# Fitting an antibody to NrdH-redoxin

A phenylalanine in a loop, just ahead of two closely spaced cysteines, marks this site on NrdH-redoxin from Methanomicrobiales. The binder is an antibody Fv, with each chain numbered sequentially.

Target: MGAGFIVYTLEFCPRCEILKEFLSNRQISYTIADMSSAKALTELRMNGVFVQEAPVLQSGKKFLTSKDLFTGDQVNEETVLQLC

Starting design: VH: DVQLQESGPSLVKPSQTLSLTCSVTGDSDGPGSWSWIRKFPGNRLEYMGYVNVFGVTHYNPSLKSRISITRDTSKNQYYLDLNSVTTEDTATYYCANLKHGYWGQGTLVTVSA VL: DIVLTQSPATLSVTPGNSVSLSCRASQSVSKHLHWYQQKSHESPRLLIKAASERLSGIPSRFSGSGSGTDFTLSINSVETEDFGMYFCQQTYLNTLTFGGGTKLEIK

Structure prediction before any mutation:
């Protein structure tokens, strides 16, 4: 059992909604961080994450970007589940 | 209070570029996406595009390469350019922050020879 | 694109009566469906976001329900100030779309 995920989101982000539904359907807990906030940007930058696209998924010190998480509008299930 | 106001020409000739400015004052809630929406005669609303806090844009595919949305964050202004207009582009143009439900008053642009 | 179909196109009602407005999406938008009111010569006014969340300052006679593809805006005891156009809008996909509107008018 992990500490849960942090999902970094932006306004008008279909992939963010798809990821949240993916996690919820699998009963995986997460919290939300506003990716446009100074706090979230600082955390991402401190961990070497330099993207301008949401979502970003964090589990502990591991980060997956939107490019890592998706093929089209489909969540890359194996990639996400490996963080569990 | 946040206030949005559209400005620009009310009459544009076919084949020209329609250029509008959205001025935002009274910012209090931090960043968001700023959208352009237009309303045609007959009450049809069409999303045109947005620009987010990072300057990343998304455009309605129906407008393809005709549309450009840019910003000047030092002036808190957001710009719409629509190239090669026709009479079918006659509409009331709004800028909006859809997250918070803030809309400008709208500006009617008529495309006519 | 996600097509939003609003019905009826026009709804005539006597003040004091209740009405329901329908919005149907061509594919699921989950709860990312929003309701706007627009009166003549005014900007759209956001009433309900996320299917059922009434914004501050919106009278309690307005309520929203639904999820997925079928959504309803309900107005209990319509008042004269409520007449005008009502639009639904989805923000589930990046290409945002609006419904064609329902005109609420006095009977």
């Amino acid at each position: 059992m992990g500490a849960g995920f942090i999902v970094y989101t932006l306004e008008f982000c279909p992939r963010c909604e798809i990821l949240k539904e993916f996690l919820s359907n699998r009963q995986i807990s997460y919290t939300i961080a506003d990716m446009s906030s100074a706090k979230a940007l600082t955390e991402l930058r401190m961990n070497g994450v330099f993207v301008q696209e949401a979502p970003v998924l964090q589990s502990g010190k591991k980060f997956l970007t939107s490019k890592d998480l998706f093929t089209g509008d489909q969540v890359n299930e194996e990639t996400v589940l490996q963080l569990c | 209070d946040v206030q949005l106001q559209e400005s620009g020409p009310s009459l544009v000739k076919p084949s020209q570029t329609l250029s509008l400015t959205c001025s935002v004052t009274g910012d209090s809630d931090g960043p968001g996406s700023w959208s352009w929406i237009r309303k045609f005669p007959g009450n049809r609303l069409e999303y045109m595009g947005y620009v987010n806090v990072f300057g990343v844009t998304h455009y309605n595919p129906s407008l393809k390469s005709r549309i450009s949305i840019t910003r000047d964050t030092s002036k808190n202004q957001y710009y719409l350019d629509l190239n090669s207009v026709t009479t079918e582009d006659t509409a009331t143009y709004y800028c909006a922050n859809l997250k918070h439900g803030y809309w400008g008053q709208g500006t009617l642009v008529t495309v006519s020879a | 694109d996600i097509v939003l179909t609003q019905s009826p196109a026009t709804l005539s009602v006597t003040p004091g009566n209740s009405v329901s407005l329908s919005c149907r999406a061509s594919q699921s938008v989950s709860k990312h469906l929003h309701w706007y009111q627009q009166k003549s010569h005014e900007s759209p006014r956001l009433l309900i976001k996320a299917a059922s969340e009434r914004l501050s300052g919106i009278p309690s006679r307005f309520s929203g329900s639904g999820s997925g593809t079928d959504f309803t805006l309900s107005i209990n005891s319509v008042e004269t100030e409520d007449f005008g156009m009502y639009f639904c809008q989805q923000t589930y996909l990046n290409t945002l779309t609006f419904g064609g509107g329902t005109k609420l008018e006095i009977k």

That phenylalanine, target F12, starts out surrounded by heavy-chain S33, Y50 and L98 and light-chain T91 and L96. Each candidate adds mutations to the running best and is compared with it. All structures and binding outcomes here are computational estimates, and none has been measured.

## Heavy-chain Y50V and light-chain L93E/N94V/L96N

Is this candidate predicted to be a better binder, a worse binder, or equivalent?

Result: Worse, so the starting design stays. Heavy-chain Y50 and light-chain L96 originally rest against target F12, while light-chain N94 and, faintly, L93 meet target P14. The candidate has no reliable pose. Thinning the hydrophobic lining around F12 may contribute.

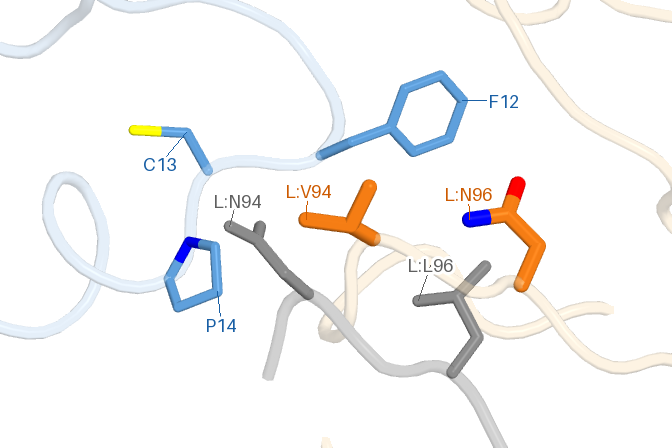
Light-chain N94V/L96N near target F12, C13 and P14, with old side chains gray, new ones orange and target residues blue. These views use one predicted model apiece and draw its polar contacts as dashes; a bond that most other predictions lack is treated as absent in the text.

## Heavy-chain F54L

Does F54L improve predicted binding to the target?

Result: No, it makes it worse and is dropped. In CDR-H2, F54 lies against target L10, M35, L41 and Q52, a largely hydrophobic patch. With leucine, no convincing complex emerges. Hydrophobicity alone seems insufficient: the patch probably suits a broad, flat ring.

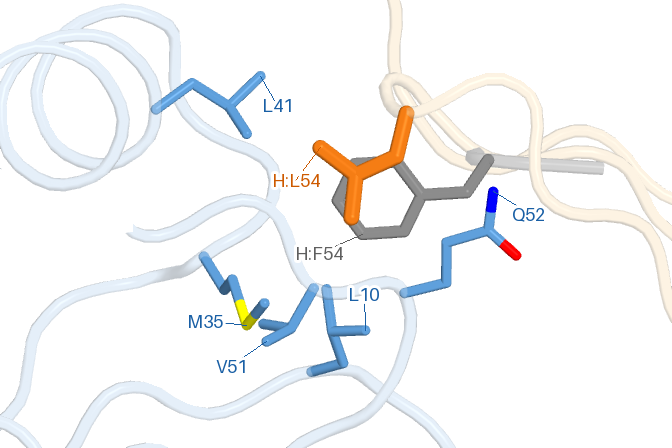
Heavy-chain F54L among target L10, M35, L41, V51 and Q52.

## Heavy-chain F54I and light-chain L96I

Should this pair be avoided?

Result: Yes, predicted binding drops. Isoleucine replaces both the ring on the target's M35 patch and the leucine beside target F12, leaving the pose uncertain. Losing the ring is the likelier cause, given F54L, although branching nearer the backbone could matter at either position.

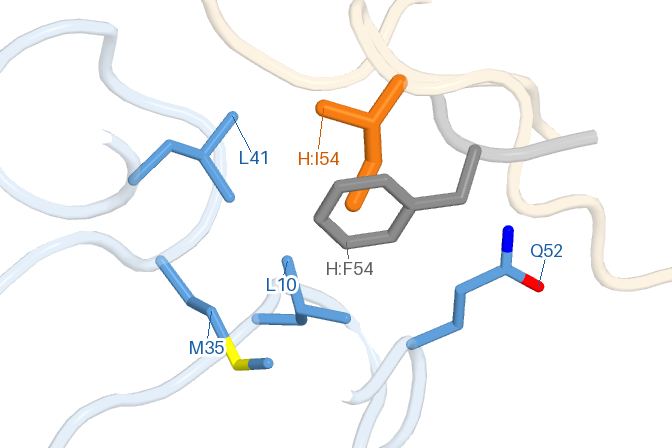
Heavy-chain F54I beside target L10, M35, L41 and Q52.

## Heavy-chain F54M/L98W and light-chain S30T/L93P

How does this candidate compare: better, worse, or equivalent?

Result: Predicted binding is worse, and the starting design remains. Besides removing the F54 ring, the mutations enlarge heavy-chain L98 next to target F12, alter light-chain S30, which hydrogen-bonds to target E21, and put proline near target P14. Without a dependable pose, their effects remain unclear.

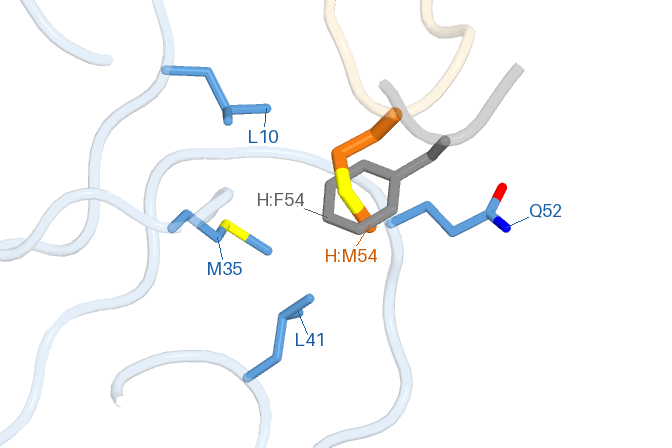
Heavy-chain F54M with target L10, M35, L41 and Q52.

## Heavy-chain P31F

Is P31F expected to improve binding?

Result: Yes, greatly, and it enters the running best. The CDR-H1 proline only grazes target S36, and the phenylalanine only grazes target E11. The new hydrogen bonds form elsewhere: the heavy-chain G30 backbone and K99 reach target S36, and heavy-chain S33 reaches target E11. Proline restricts the backbone, so replacing it may let the loop settle more favorably.

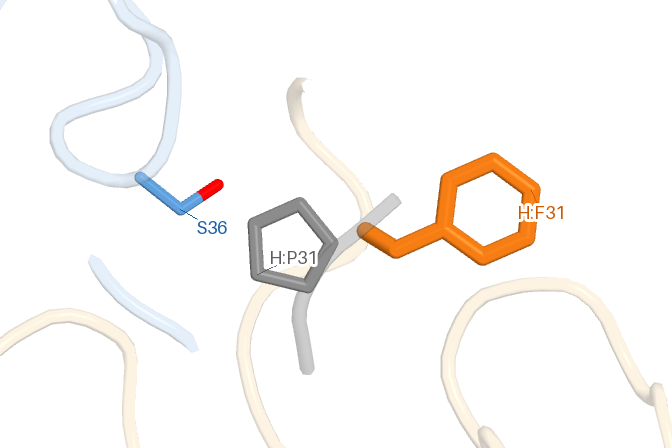
Heavy-chain P31F near target S36.

## Light-chain H32Q/N94H

Should H32Q/N94H be avoided?

Result: No, it boosts predicted binding, and both mutations carry forward. In CDR-L1, glutamine preserves histidine's hydrogen bond and packing with target E17. In CDR-L3, N94 by now just brushes target F12, whereas H94 hydrogen-bonds to its backbone. That bond plausibly helps, but neither mutation is tested alone.

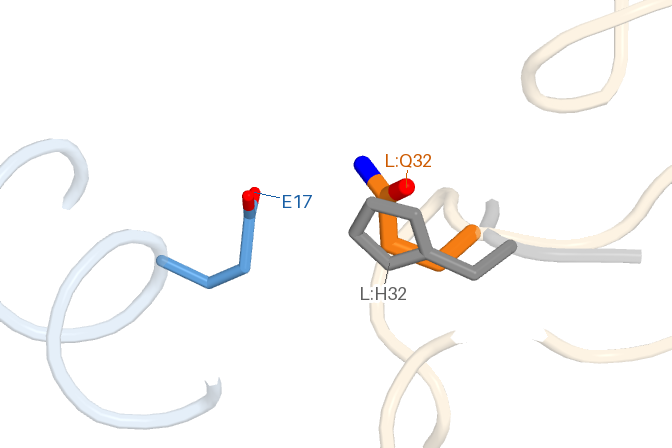
Light-chain H32Q beside target E17.

## Heavy-chain V56I and light-chain L93S

Does this pair make a better, worse, or equivalent binder?

Result: A better one by prediction, and both mutations are kept. Heavy-chain residue 56 skims target Q52 before and after, as light-chain residue 93 does target F12 and P14. These marginal contacts do not explain the gain.

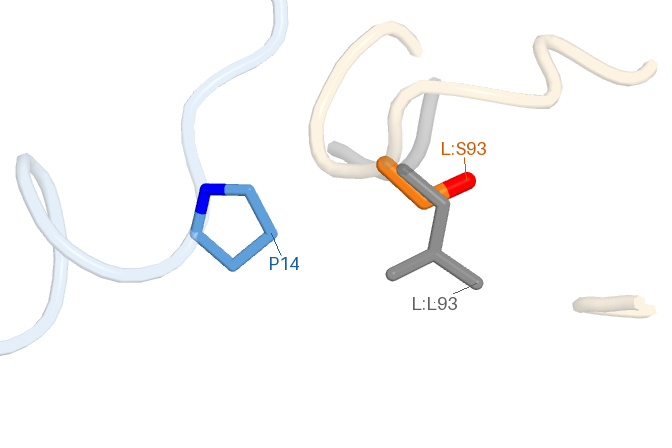
Light-chain L93S near target P14.

## Heavy-chain L98A and light-chain T91L

Do these mutations improve modelled binding?

Result: No, they are roughly neutral and are not adopted. In CDR-H3, A98 sits against target F12, which L98 touches only lightly in the running best. Light-chain L91 meets the same ring, as threonine does. These positions may tolerate different sizes, or the changes may offset each other.

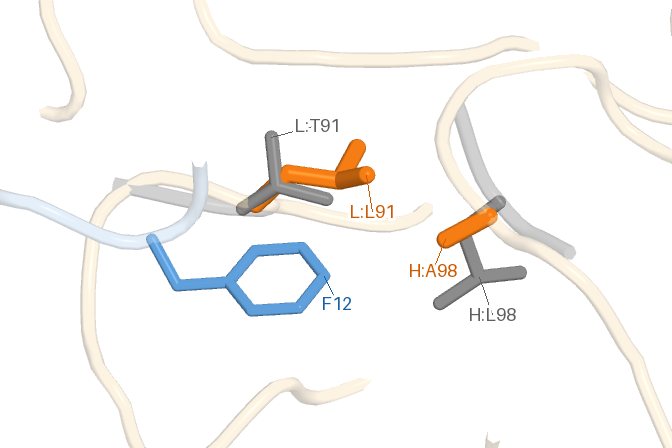
Heavy-chain L98A and light-chain T91L around target F12.

## Heavy-chain S33K/F54L/K99Q and light-chain T91M

Is this a combination to avoid?

Result: Yes, predicted binding falls sharply, with no credible pose. In the running best, heavy-chain S33 hydrogen-bonds to target E11, heavy-chain K99 forms a salt bridge with target D34, and light-chain T91 contacts target F12. Lysine may crowd position 33, neutral glutamine cannot keep the salt bridge, and F54L has already proved unfavorable alone.

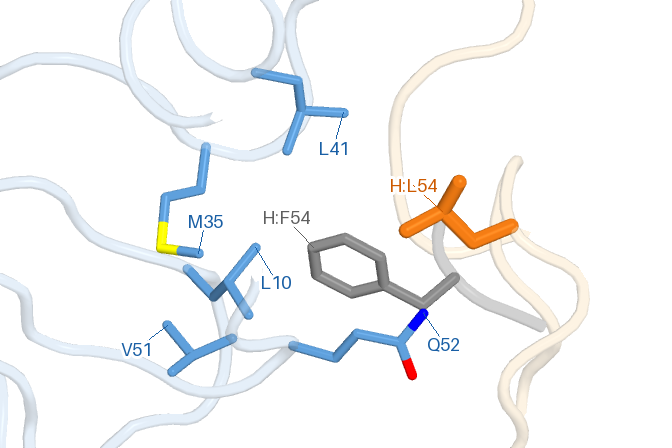
Heavy-chain F54L, overlaid on the earlier pose, with target L10, M35, L41 and Q52.

## Heavy-chain D29L and light-chain Q32D/S93T/L96Y

Is predicted binding better, worse, or equivalent with these mutations?

Result: Far worse, so none is kept. Light-chain Q32 lies against target E17, and aspartate puts a like charge there, suggesting repulsion. Light-chain Y96 still contacts target F12, T93 remains peripheral, and heavy-chain L29 has no stable contact.

Elsewhere, heavy-chain F31 gains packing with target A38 and L41, and the backbone bond to target S36 shifts from heavy-chain G30 to G32. Heavy-chain S33 loses its backbone bond to target E11 and its packing with F12.

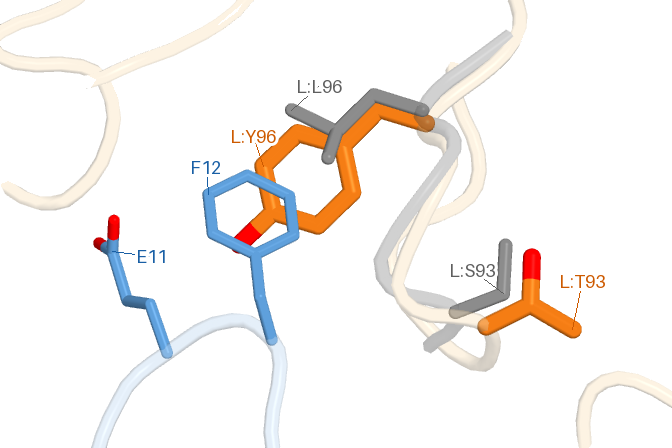
Light-chain S93T/L96Y near target E11 and F12, with the old binder overlaid on the new pose.

## Heavy-chain Y50N/V53T and light-chain S30N/Y92Q

Does this candidate strengthen predicted binding?

Result: No, it weakens it greatly and is discarded. Heavy-chain Y50 and V53 normally cover target F12 and S36, respectively. Light-chain Y92 lies along target P14 and E17 and bonds backbone to backbone with C13, while light-chain S30 hardly reaches the target. The candidate cannot be placed reliably, perhaps because smaller amides cannot replace the tyrosines' packing surfaces.

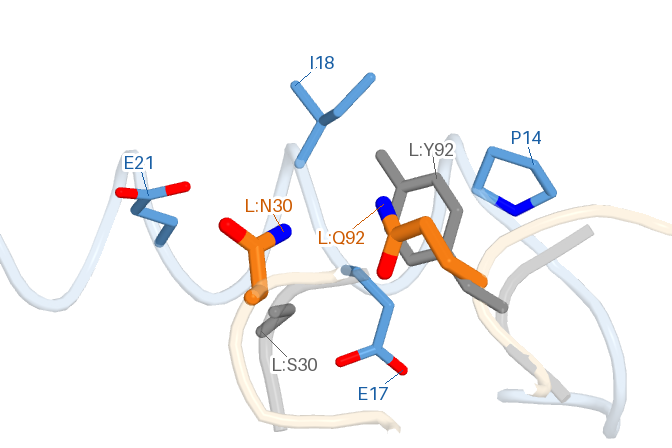
Light-chain S30N/Y92Q, overlaid on the earlier pose, near target P14, E17, I18 and E21.

## Heavy-chain S33R/K99R

Should S33R/K99R be avoided?

Result: Yes, expected binding drops steeply, and the pose is unresolved. Arginine complements target E11 and D34 in charge. However, heavy-chain S33 fits close against target E11 and F12, and K99 already pairs with target D34 and hydrogen-bonds to S36. Bulky guanidinium groups may not fit one or both places.

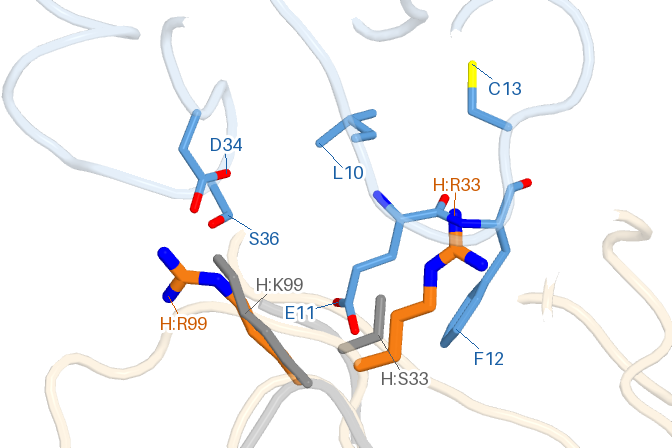
Heavy-chain S33R/K99R, overlaid on the earlier pose, with target E11, F12, D34 and S36.

## Heavy-chain S33G and light-chain S30D

How does this pair fare: better, worse, or equivalent?

Result: Predicted binding is far worse, with no trustworthy pose, and the running best stands. Glycine removes the hydroxyl that bonds to target E11 and may loosen CDR-H1. Aspartate adds negative charge where light-chain S30 grazes target E17. Either could be responsible.

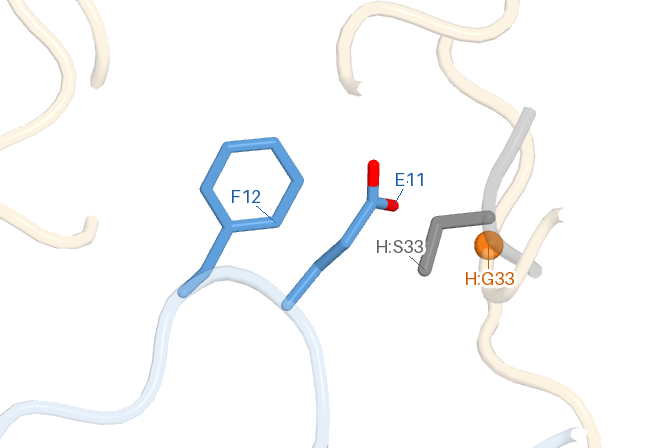
Heavy-chain S33G beside target E11 and F12.

## Light-chain Y92R/L96K

Does Y92R/L96K improve computed binding?

Result: No, it makes it much worse and is set aside. R92 gains a salt bridge with target E21 but gives up tyrosine's packing with P14 and E17 and the backbone bond to C13. K96 still meets target F12, bringing charge into a hydrophobic contact. Heavy-chain G32 and N97 gain bonds to target E11 and heavy-chain L98 closes on F12, while heavy-chain K99 loses its bond to target S36. The additions apparently cannot repay the losses.

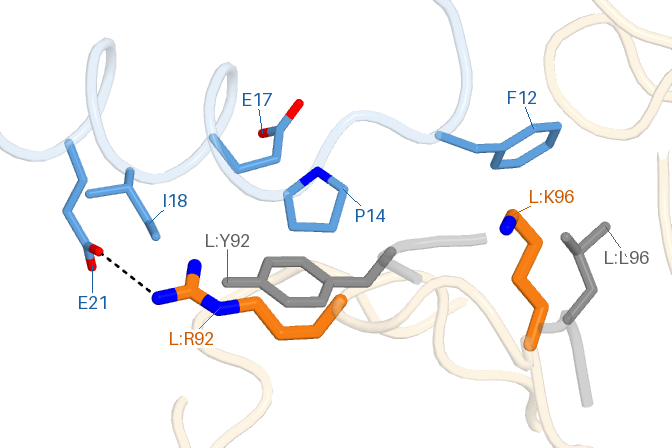
Light-chain Y92R/L96K with target F12, P14, E17 and E21.

## Heavy-chain G30H/V53R and light-chain S93V/L96M

Should this set be avoided?

Result: Yes, predicted binding suffers badly, and no clear pose emerges. Heavy-chain G30 bonds through its backbone to target S36, and V53 rests against that same serine, so larger side chains may crowd it. The light-chain mutations alter a faint contact with target F12 and P14 at position 93 and a firmer one with F12 at 96, and may also contribute.

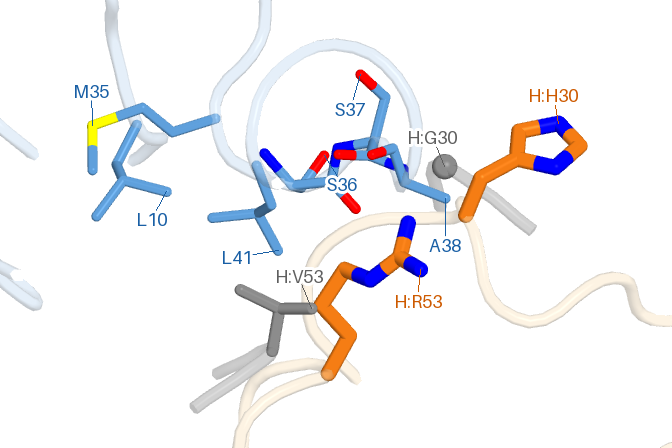
Heavy-chain G30H/V53R, overlaid on the earlier pose, near target M35, S36, S37, A38 and L41.

## Heavy-chain D29I/H100R and light-chain T91S/L96P

Is this candidate predicted to bind better, worse, or equivalently?

Result: Better, and it becomes the running best. Light-chain S91 and P96 maintain their predecessors' packing with target F12. Heavy-chain I29 loses aspartate's glancing contact with target A38, and heavy-chain residue 100 has no lasting contact before or after.

Heavy-chain F31 now settles against target S37, A38 and L41, while heavy-chain G30 and S33 lose their hydrogen bonds to target S36 and E11. The packing may outweigh those bonds, but no single mutation can be credited.

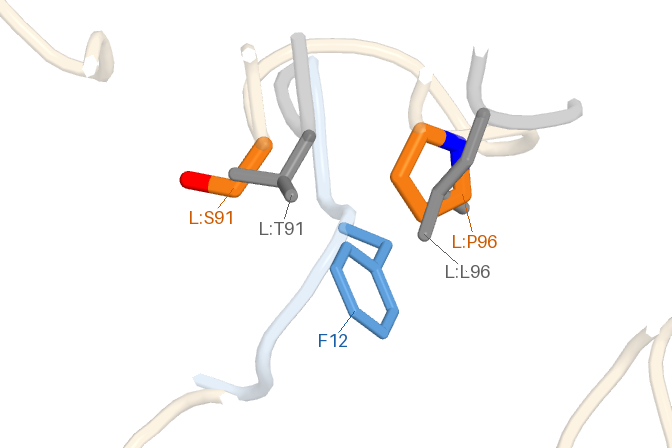
Light-chain T91S/L96P around target F12.

## Heavy-chain F31Y/F54I

Does F31Y/F54I improve predicted binding?

Result: No, it makes it far worse, and neither mutation is kept. Y31 retains target S37 and A38 but loses L41. I54 retains target Q52 but loses M35 and L41. Uncovering this hydrophobic patch probably explains the drop, consistent with the other replacements of F54.

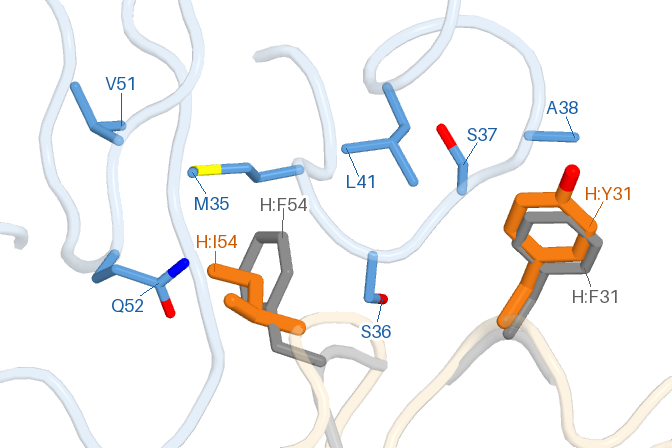
Heavy-chain F31Y/F54I with target M35, S37, A38, L41 and Q52.

## What does this target want from a binder?

The overall best carries heavy-chain D29I/P31F/V56I/H100R and light-chain H32Q/T91S/L93S/N94H/L96P. It is predicted to bind far better than the starting design, with a confidently modelled interface.

Final design: VH: DVQLQESGPSLVKPSQTLSLTCSVTGDSIGFGSWSWIRKFPGNRLEYMGYVNVFGITHYNPSLKSRISITRDTSKNQYYLDLNSVTTEDTATYYCANLKRGYWGQGTLVTVSA VL: DIVLTQSPATLSVTPGNSVSLSCRASQSVSKQLHWYQQKSHESPRLLIKAASERLSGIPSRFSGSGSGTDFTLSINSVETEDFGMYFCQQSYSHTPTFGGGTKLEIK

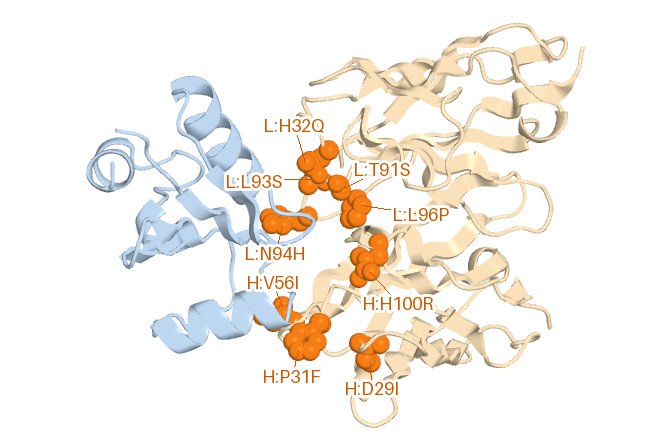
The whole final complex, with the target pale blue, the binder pale orange and side chains that differ from the start as orange spheres.

The predictions favor an uncharged enclosure for target F12, here heavy-chain Y50 with compact light-chain S91 and P96. They also favor phenylalanine at heavy-chain 31 and 54, covering the target's hydrophobic surface around M35, A38 and L41, supported by aliphatic heavy-chain V53 and I56.

Around these patches, the favored contacts are more polar. Heavy-chain K99 supplies a positive charge for target D34 and a backbone hydrogen bond with E11, while heavy-chain G32 pairs backbones with target S36. On the light chain, neutral Q32 hydrogen-bonds to target E17, aromatic Y92 covers target P14 and E17, and H94 bonds to the backbone of target F12.

The predictions argue most directly against giving up the ring of heavy-chain F54. Combined mutations also caution against replacing the interface tyrosines, placing light-chain acids near target E17, and putting long, charged side chains at heavy-chain 33 or 53. Overall, they favor preserving close packing over adding complementary charge.